Binder changes against a DUF374 domain-containing protein

The target is a DUF374 domain-containing protein from Candidatus Hydrogenedentes.

Target sequence: MKLPELDYSSPTPFTLKQRIALSIIPPALYGAFSLLFSSCRWHIAGRETVDRVIAEDGGCIVPFWHESMAFAAWIHRGCGGHTLTSYSFDGELAARIVSWFGMAAVRGSSSRGGGEGLRQLVRACELGVAFAGFTLDGPRGPRRVAKPGVAVLAARTGRRIIPLAFSAVPCRRLRSWDRFPVPYPFARIYARYGDPLDPPRNEHPDEIERVRLATEKALNLLHDQTDREADQTRNAADD

Starting minibinder sequence: MTEEEIRERNALYYKSYVAARKNPLLRFYHRLFPLAMPFVSRSEKFRFLEDFFARIARRKFPKELE

The predicted pose of the binder on its target:
Amino acid sequence: MKLPELDYSSPTPFTLKQRIALSIIPPALYGAFSLLFSSCRWHIAGRETVDRVIAEDGGCIVPFWHESMAFAAWIHRGCGGHTLTSYSFDGELAARIVSWFGMAAVRGSSSRGGGEGLRQLVRACELGVAFAGFTLDGPRGPRRVAKPGVAVLAARTGRRIIPLAFSAVPCRRLRSWDRFPVPYPFARIYARYGDPLDPPRNEHPDEIERVRLATEKALNLLHDQTDREADQTRNAADD
Amino acid sequence: MTEEEIRERNALYYKSYVAARKNPLLRFYHRLFPLAMPFVSRSEKFRFLEDFFARIARRKFPKELE
């Protein structure tokens, strides 16, 4: 749900070509992913943990790798969750795609910790938005290297962190920096939420770094687990 | 809207999302909100559709949303 005091749009004056792309690409991608993901078989584990933490705490933070954005958007479609994106053309495109999935993106720079976008996401959490989704490795990577933003958000909101990993079989990985996985039609997709991690006790750099590393490690272990589930499926299908 | 009213609205919306996983008919109603979101996000005059579907869901599924 969009909140009246938050900034969900870019003030950037986009070119005509860019405005056409922003009008066409989000609904086209939403349609294409909806058809594809509807054909897939989803195995989601640990969702009860998220529901319990939200009931106990009033909300949670769910980091995932940038490569998993489409999967995360699909399983959380319509949840009214919030995420963060930039003011750039790519950021506006991402925000419009997320809006088609029934979530919202607040705006700001992610180049500095405690930036305007992070402040707005903290504010959304304070206003009772239960689900805050966050790409842990940021918009430009490097791939699977955690940024501190998730830890800073957790420190400022007091919310627990629940990592989320996905693996799909069969899939084709694009040549992008994040090796974006596109599942084949009728693929199996394994999603797993991890155990909740406590927020940092304070915003001291050592404490932020401790939680950043713990989150990175937990997410990588989860991803190894979903990868093993996908490999077992692939081996069984070959037989 | 006061901050408290905003929090109550967000809590109700999330309860509806969770309940929709357990009830196929409520899931159908809940899916209508995402289809309307692109139009609501571009025009404030359609924002009432979100509230309308939320009220209908609460009337039809009171136990699931309490």

However believable, all structures and binding outcomes here are predicted rather than measured.

Trial 1. Q: The starting design is the first template. Its Glu50, in helix 3, has no lasting contact with the target. What comes of changing Glu50 to Lys? A: The change is predicted to be harmful, and the template stays. The variant cannot be placed reliably on the target, so its contacts are unknown. Reversing the charge may upset the binder's own electrostatics or its approach to the target.

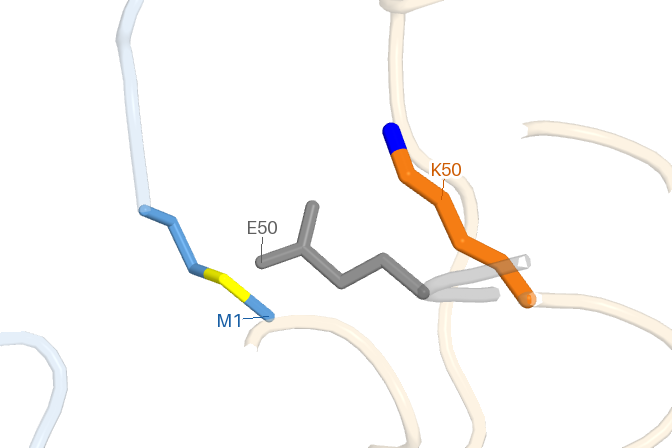
Glu50 to Lys near target Met1, with the variant overlaid on the template's pose, the old side chain gray, the new one orange and the target residue blue. These views use one predicted model apiece and draw its polar contacts as dashes; the text follows the consensus of the predictions, so the two can differ.

Trial 2. Q: Binder Pro34, in helix 2, makes no consistent target contact. How does Pro34 to Val fare? A: It is predicted to be helpful, and Val34 enters the template. Valine rests against target Gly78. Binder Tyr14, Met37 and Pro38 gain contacts with target Cys79, Gly102 and Ser99, respectively, while binder Tyr13 lets go of Gly78 and Cys79. Replacing proline restores a backbone NH, which may let the helix settle closer to the target.

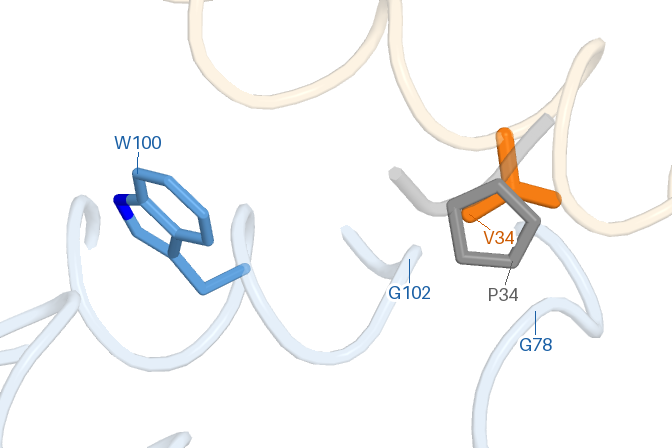
Pro34 to Val, with target Gly78, Trp100 and Gly102.

Trial 3. Q: Binder Ser41, in helix 2, only grazes target Tyr8, Ser9 and Ser99. What does Ser41 to Phe do? A: The change is predicted to be harmless but brings no gain, so it is not kept. The ring reaches target Met1, Lys2, Tyr8, Ser99 and Ala104. The cost of fitting a bulky, rigid group may cancel the benefit of that extra contact.

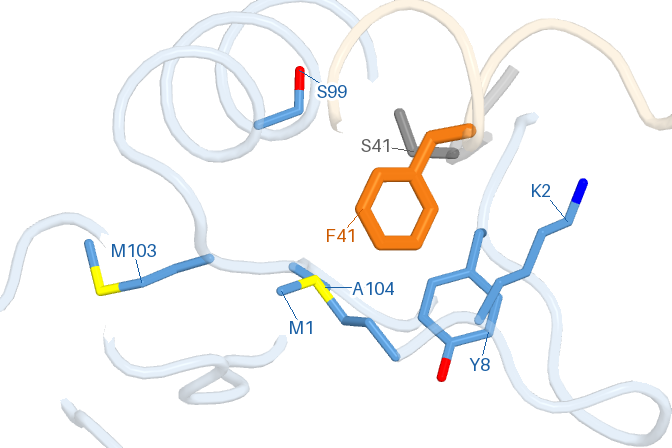
Ser41 to Phe, with target Met1, Lys2, Tyr8, Ser99 and Ala104.

Trial 4. Q: With the same serine still brushing target Tyr8, Ser9 and Ser99, what about Ser41 to Leu? A: This change is predicted to be helpful and is carried forward. Leu41 lies against target Lys2, Tyr8, Ser99 and Ala104, and its backbone hydrogen-bonds to Lys2. An aliphatic side chain probably fills space that serine leaves empty, and fits more easily than a ring.

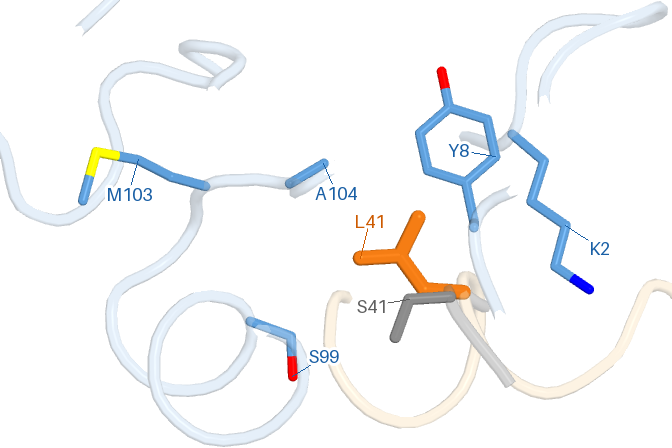
Ser41 to Leu among target Lys2, Tyr8, Ser99 and Ala104.

Trial 5. Q: Binder Pro38, in helix 2, sits against target Ser99 and Trp100. What follows from Pro38 to Asn? A: A harmful effect is predicted, so proline stays. Asn38 leaves both partners and only skims target Met1. Binder Tyr14, His30 and Leu41 also lose their packing against target Cys79, Gly78 and Ser99, respectively. Proline's nonpolar ring likely suits the tryptophan surface better than a polar amide does.

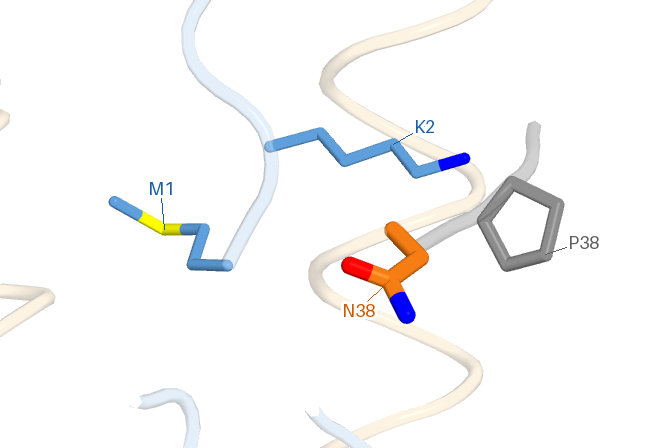
Pro38 to Asn near target Met1 and Lys2, with the old binder overlaid on the new pose.

Trial 6. Q: Binder Leu41 contacts target Lys2, Tyr8, Ser99 and Ala104. How does Leu41 to Lys compare? A: It is predicted to be harmless, with no advantage, and the template keeps leucine. Lys41 retains Tyr8 and Ala104 but gives up Ser99 and Lys2, hydrogen bond included. Lysine's hydrocarbon stem can apparently stand in for leucine, which suggests that aliphatic contact with Tyr8 and Ala104 matters more than that bond.

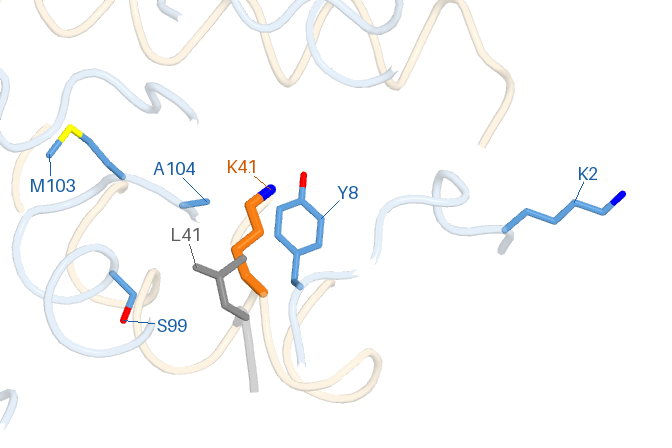
Leu41 to Lys, with target Lys2, Tyr8, Ser99 and Ala104.

Trial 7. Q: Binder Ala57, in helix 3, has no regular partner on the target. What is the effect of Ala57 to Ile? A: The change is predicted to be helpful, and Ile57 joins the template. It has no regular partner either, but binder Met37 now meets target Met103 and binder Phe39 meets target Trp100, while some other contacts lapse, including that of binder Leu41 with Ser99. The benefit seems indirect, perhaps arising from packing within the binder that adjusts helix 2.

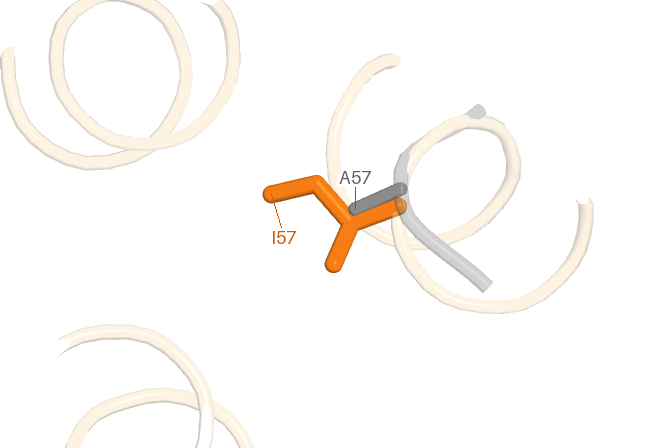
Ala57 to Ile, with no target residue near enough to draw.

Trial 8. Q: Binder Arg47, in helix 3, makes only glancing contact with target Met1. What happens with Arg47 to Val? A: Valine is predicted to be harmful here and is dropped. It holds no stable target contact, although binder Tyr13, Met37 and Glu50 all pick up contacts with Met1. These contacts do not explain the result, but valine's low preference for helices may contribute.

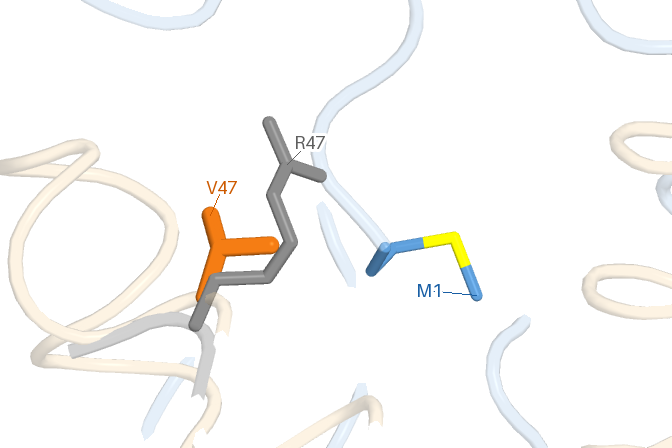
Binder Arg47 to Val, with target Met1.

Trial 9. Q: Binder Ala11, in helix 1, lightly brushes target Gly128. Where does Ala11 to Ser leave the design? A: It stands about where it was: the change is predicted to be harmless and is not adopted. Ser11 brushes Gly128 just as lightly. Either small side chain seems to fit, and the added hydroxyl finds no hydrogen-bond partner on the target.

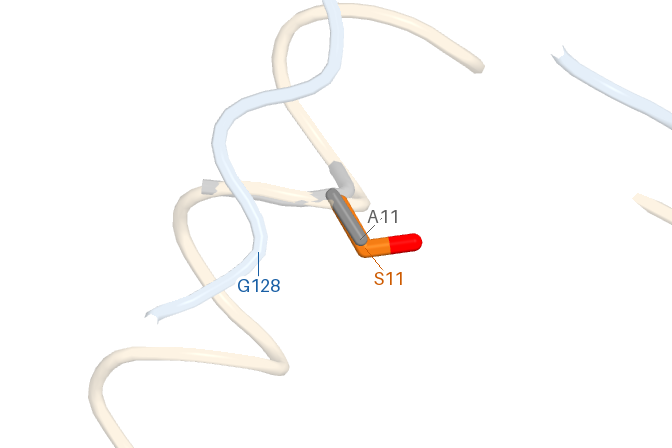
Ala11 to Ser beside target Gly128.

Trial 10. Q: Binder Glu3, in helix 1, forms a salt bridge with target Arg123 and leans on Leu127. What does Glu3 to Arg bring? A: The reversal is predicted to be harmless, though no better, and Glu3 remains. Arg3 keeps the Leu127 contact and pairs with target Glu5 instead. With target charges of both signs in reach, one salt bridge probably substitutes for the other.

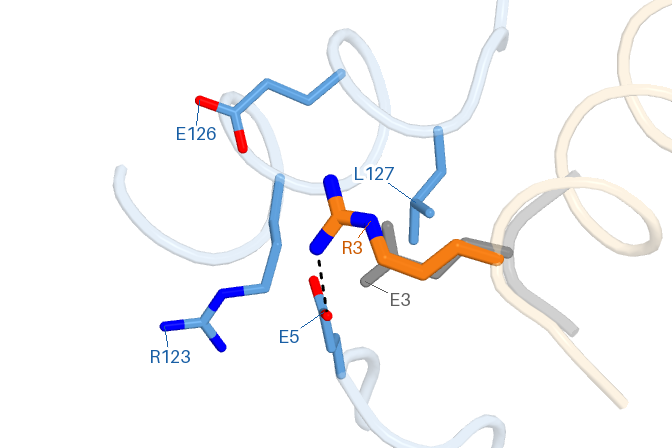
Glu3 to Arg, with target Glu5, Arg123, Glu126 and Leu127.

Trial 11. Q: Binder Val34 now nestles against target Gly78 and Gly102. How does Val34 to Leu turn out? A: It is predicted to be harmful, so the template retains valine. Leu34 keeps Gly78 but trades Gly102 for target Arg77. Among other shifts, binder Met37 loses target Met103 and binder Tyr14 loses target Phe131. Glycines let a helix come very close, and the longer leucine may spoil that snug fit.

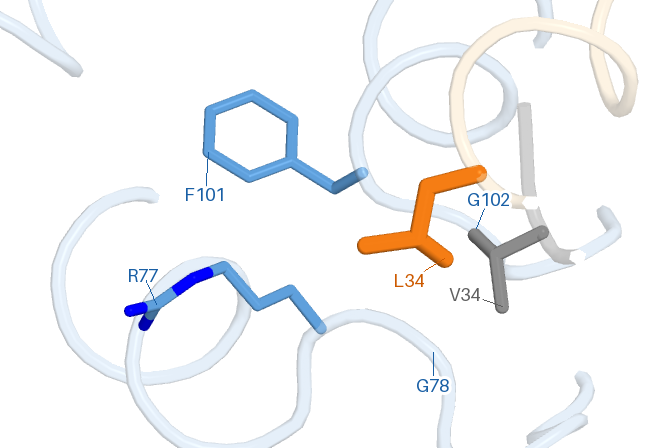
Val34 to Leu, with target Arg77, Gly78, Phe101 and Gly102.

Trial 12. Q: Binder Pro38 still rests on target Ser99 and Trp100. What does Pro38 to Asn do now that the template carries Ile57? A: The change is predicted to be very harmful and is discarded. The binder shifts on the target, and Asn38 ends up against target Pro185. In helix 1, binder Asn10 loses target Val129 and binder Tyr14 loses target Cys79. Together with trial 5, this suggests that proline's fit against Trp100 helps position the whole binder.

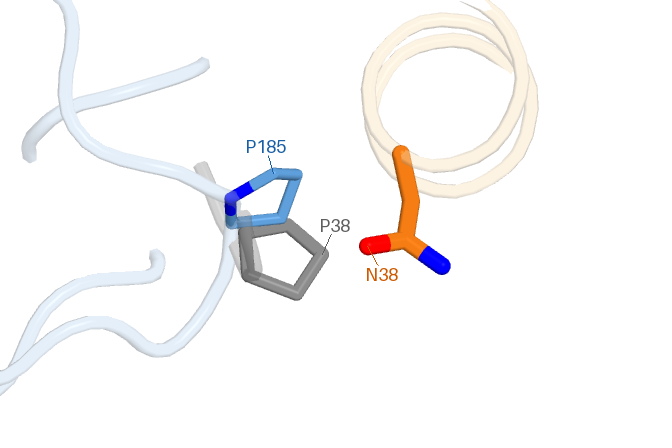
Pro38 to Asn near target Pro185, with the old binder overlaid on the new pose.

Trial 13. Q: Binder Arg7, in helix 1, hydrogen-bonds to the backbone of target Glu126, touches Leu127 and lies near the similarly charged Arg123. What results from Arg7 to Phe? A: The prediction is a harmless exchange that leaves the template as it is. Phe7 covers target Glu126, Leu127 and Gly128, and the backbones of binder Ala11 and target Gly128 form a hydrogen bond. These gains and the relief of charge repulsion may only offset the loss of arginine's hydrogen bond.

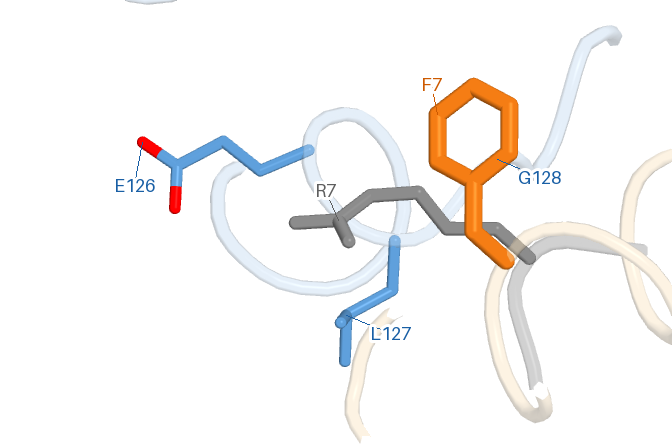
Arg7 to Phe beside target Glu126, Leu127 and Gly128.

Trial 14. Q: Binder His30, in helix 2, hydrogen-bonds to the backbone of target Gly78. How does the design respond to His30 to Tyr? A: Tyrosine is predicted to be harmful, and histidine stays. Tyr30 preserves the bond and also presses against Gly78. The binder gains contacts with target Met1 and Lys2, but its Tyr14, Val18 and Met37 part from target Cys79, Asp51 and Met103, respectively. The larger ring may nudge both contacting helices out of their preferred seating.

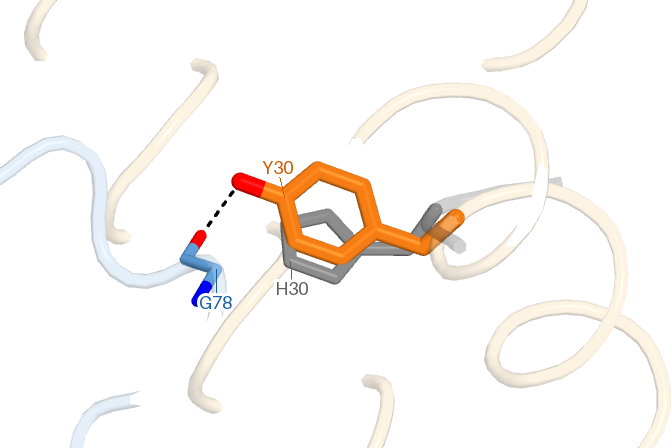
His30 to Tyr beside target Gly78.

Trial 15. Q: Binder Glu66, in the loop ending the chain, has no persistent target contact. What comes of Glu66 to Ala? A: The change is predicted to be harmless, without benefit, and is not carried forward. Ala66 likewise stays clear of the target, while binder Val18 loses its contact with target Asp51. The acidic side chain at this terminus probably contributes little.

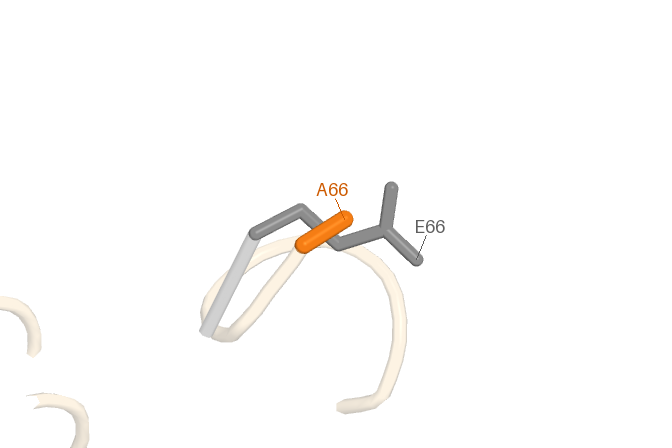
Glu66 to Ala, with no target residue within drawing range.

Trial 16. Q: Binder Phe39, in helix 2, lies against target Trp100. What is the outcome of Phe39 to Val? A: This change is predicted to be harmful, and phenylalanine is kept. Val39 makes no sustained contact with the target. It is probably too short to reach the tryptophan, whose broad ring system suits an aromatic partner.

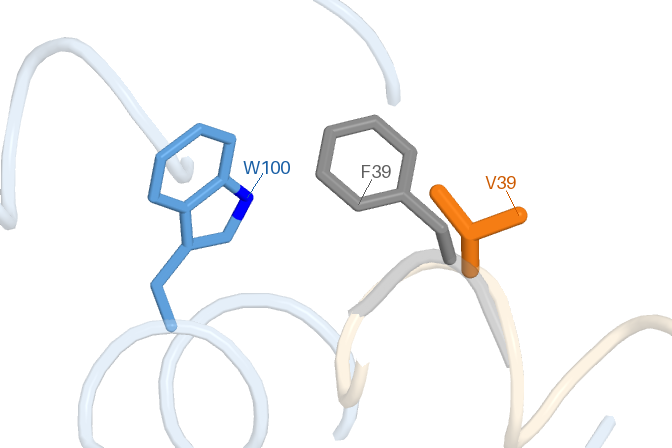
Phe39 to Val, with target Trp100.

The best design overall carries Pro34 to Val, Ser41 to Leu and Ala57 to Ile. Together they are predicted to be very helpful relative to the start, and the interface is modelled with confidence.

Final sequence: MTEEEIRERNALYYKSYVAARKNPLLRFYHRLFVLAMPFVLRSEKFRFLEDFFARIIRRKFPKELE

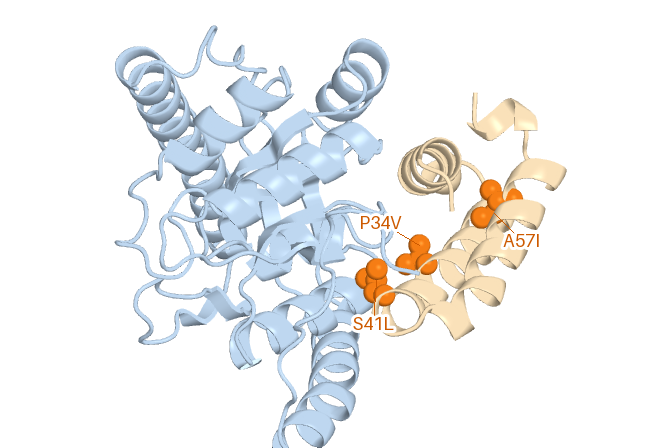
The whole final complex, with the target pale blue, the binder pale orange and side chains that differ from the start as orange spheres.

The predictions favor a binder that meets this target with two helices. In helix 1, Tyr14 lies against target Ile54, Cys79, Ala130 and Phe131 and hydrogen-bonds to Asp51, which also forms a salt bridge with binder Arg21. Binder Asn10 and Tyr17 hydrogen-bond to the target backbone at Leu127 and Ile75. No trial varies these binder residues, so their importance rests on the modelled structure alone. Binder positions 3, 7 and 11 tolerate the alternatives tried.

In helix 2, the predictions favor closely matched sizes: histidine at 30 for the backbone of target Gly78, compact valine at 34 against Gly78 and Gly102, and proline at 38 with an aromatic ring at 39 against Trp100. Position 41 does best with an aliphatic stretch, from leucine or lysine, reaching target Tyr8 and Ala104. Away from the interface, isoleucine is preferred to alanine at binder position 57.

The changes to avoid in the binder are the larger Tyr at 30 and Leu at 34, polar Asn at 38 and short Val at 39. Val at 47 and Lys at 50 are also predicted to be harmful, so having little target contact does not make a position free to change.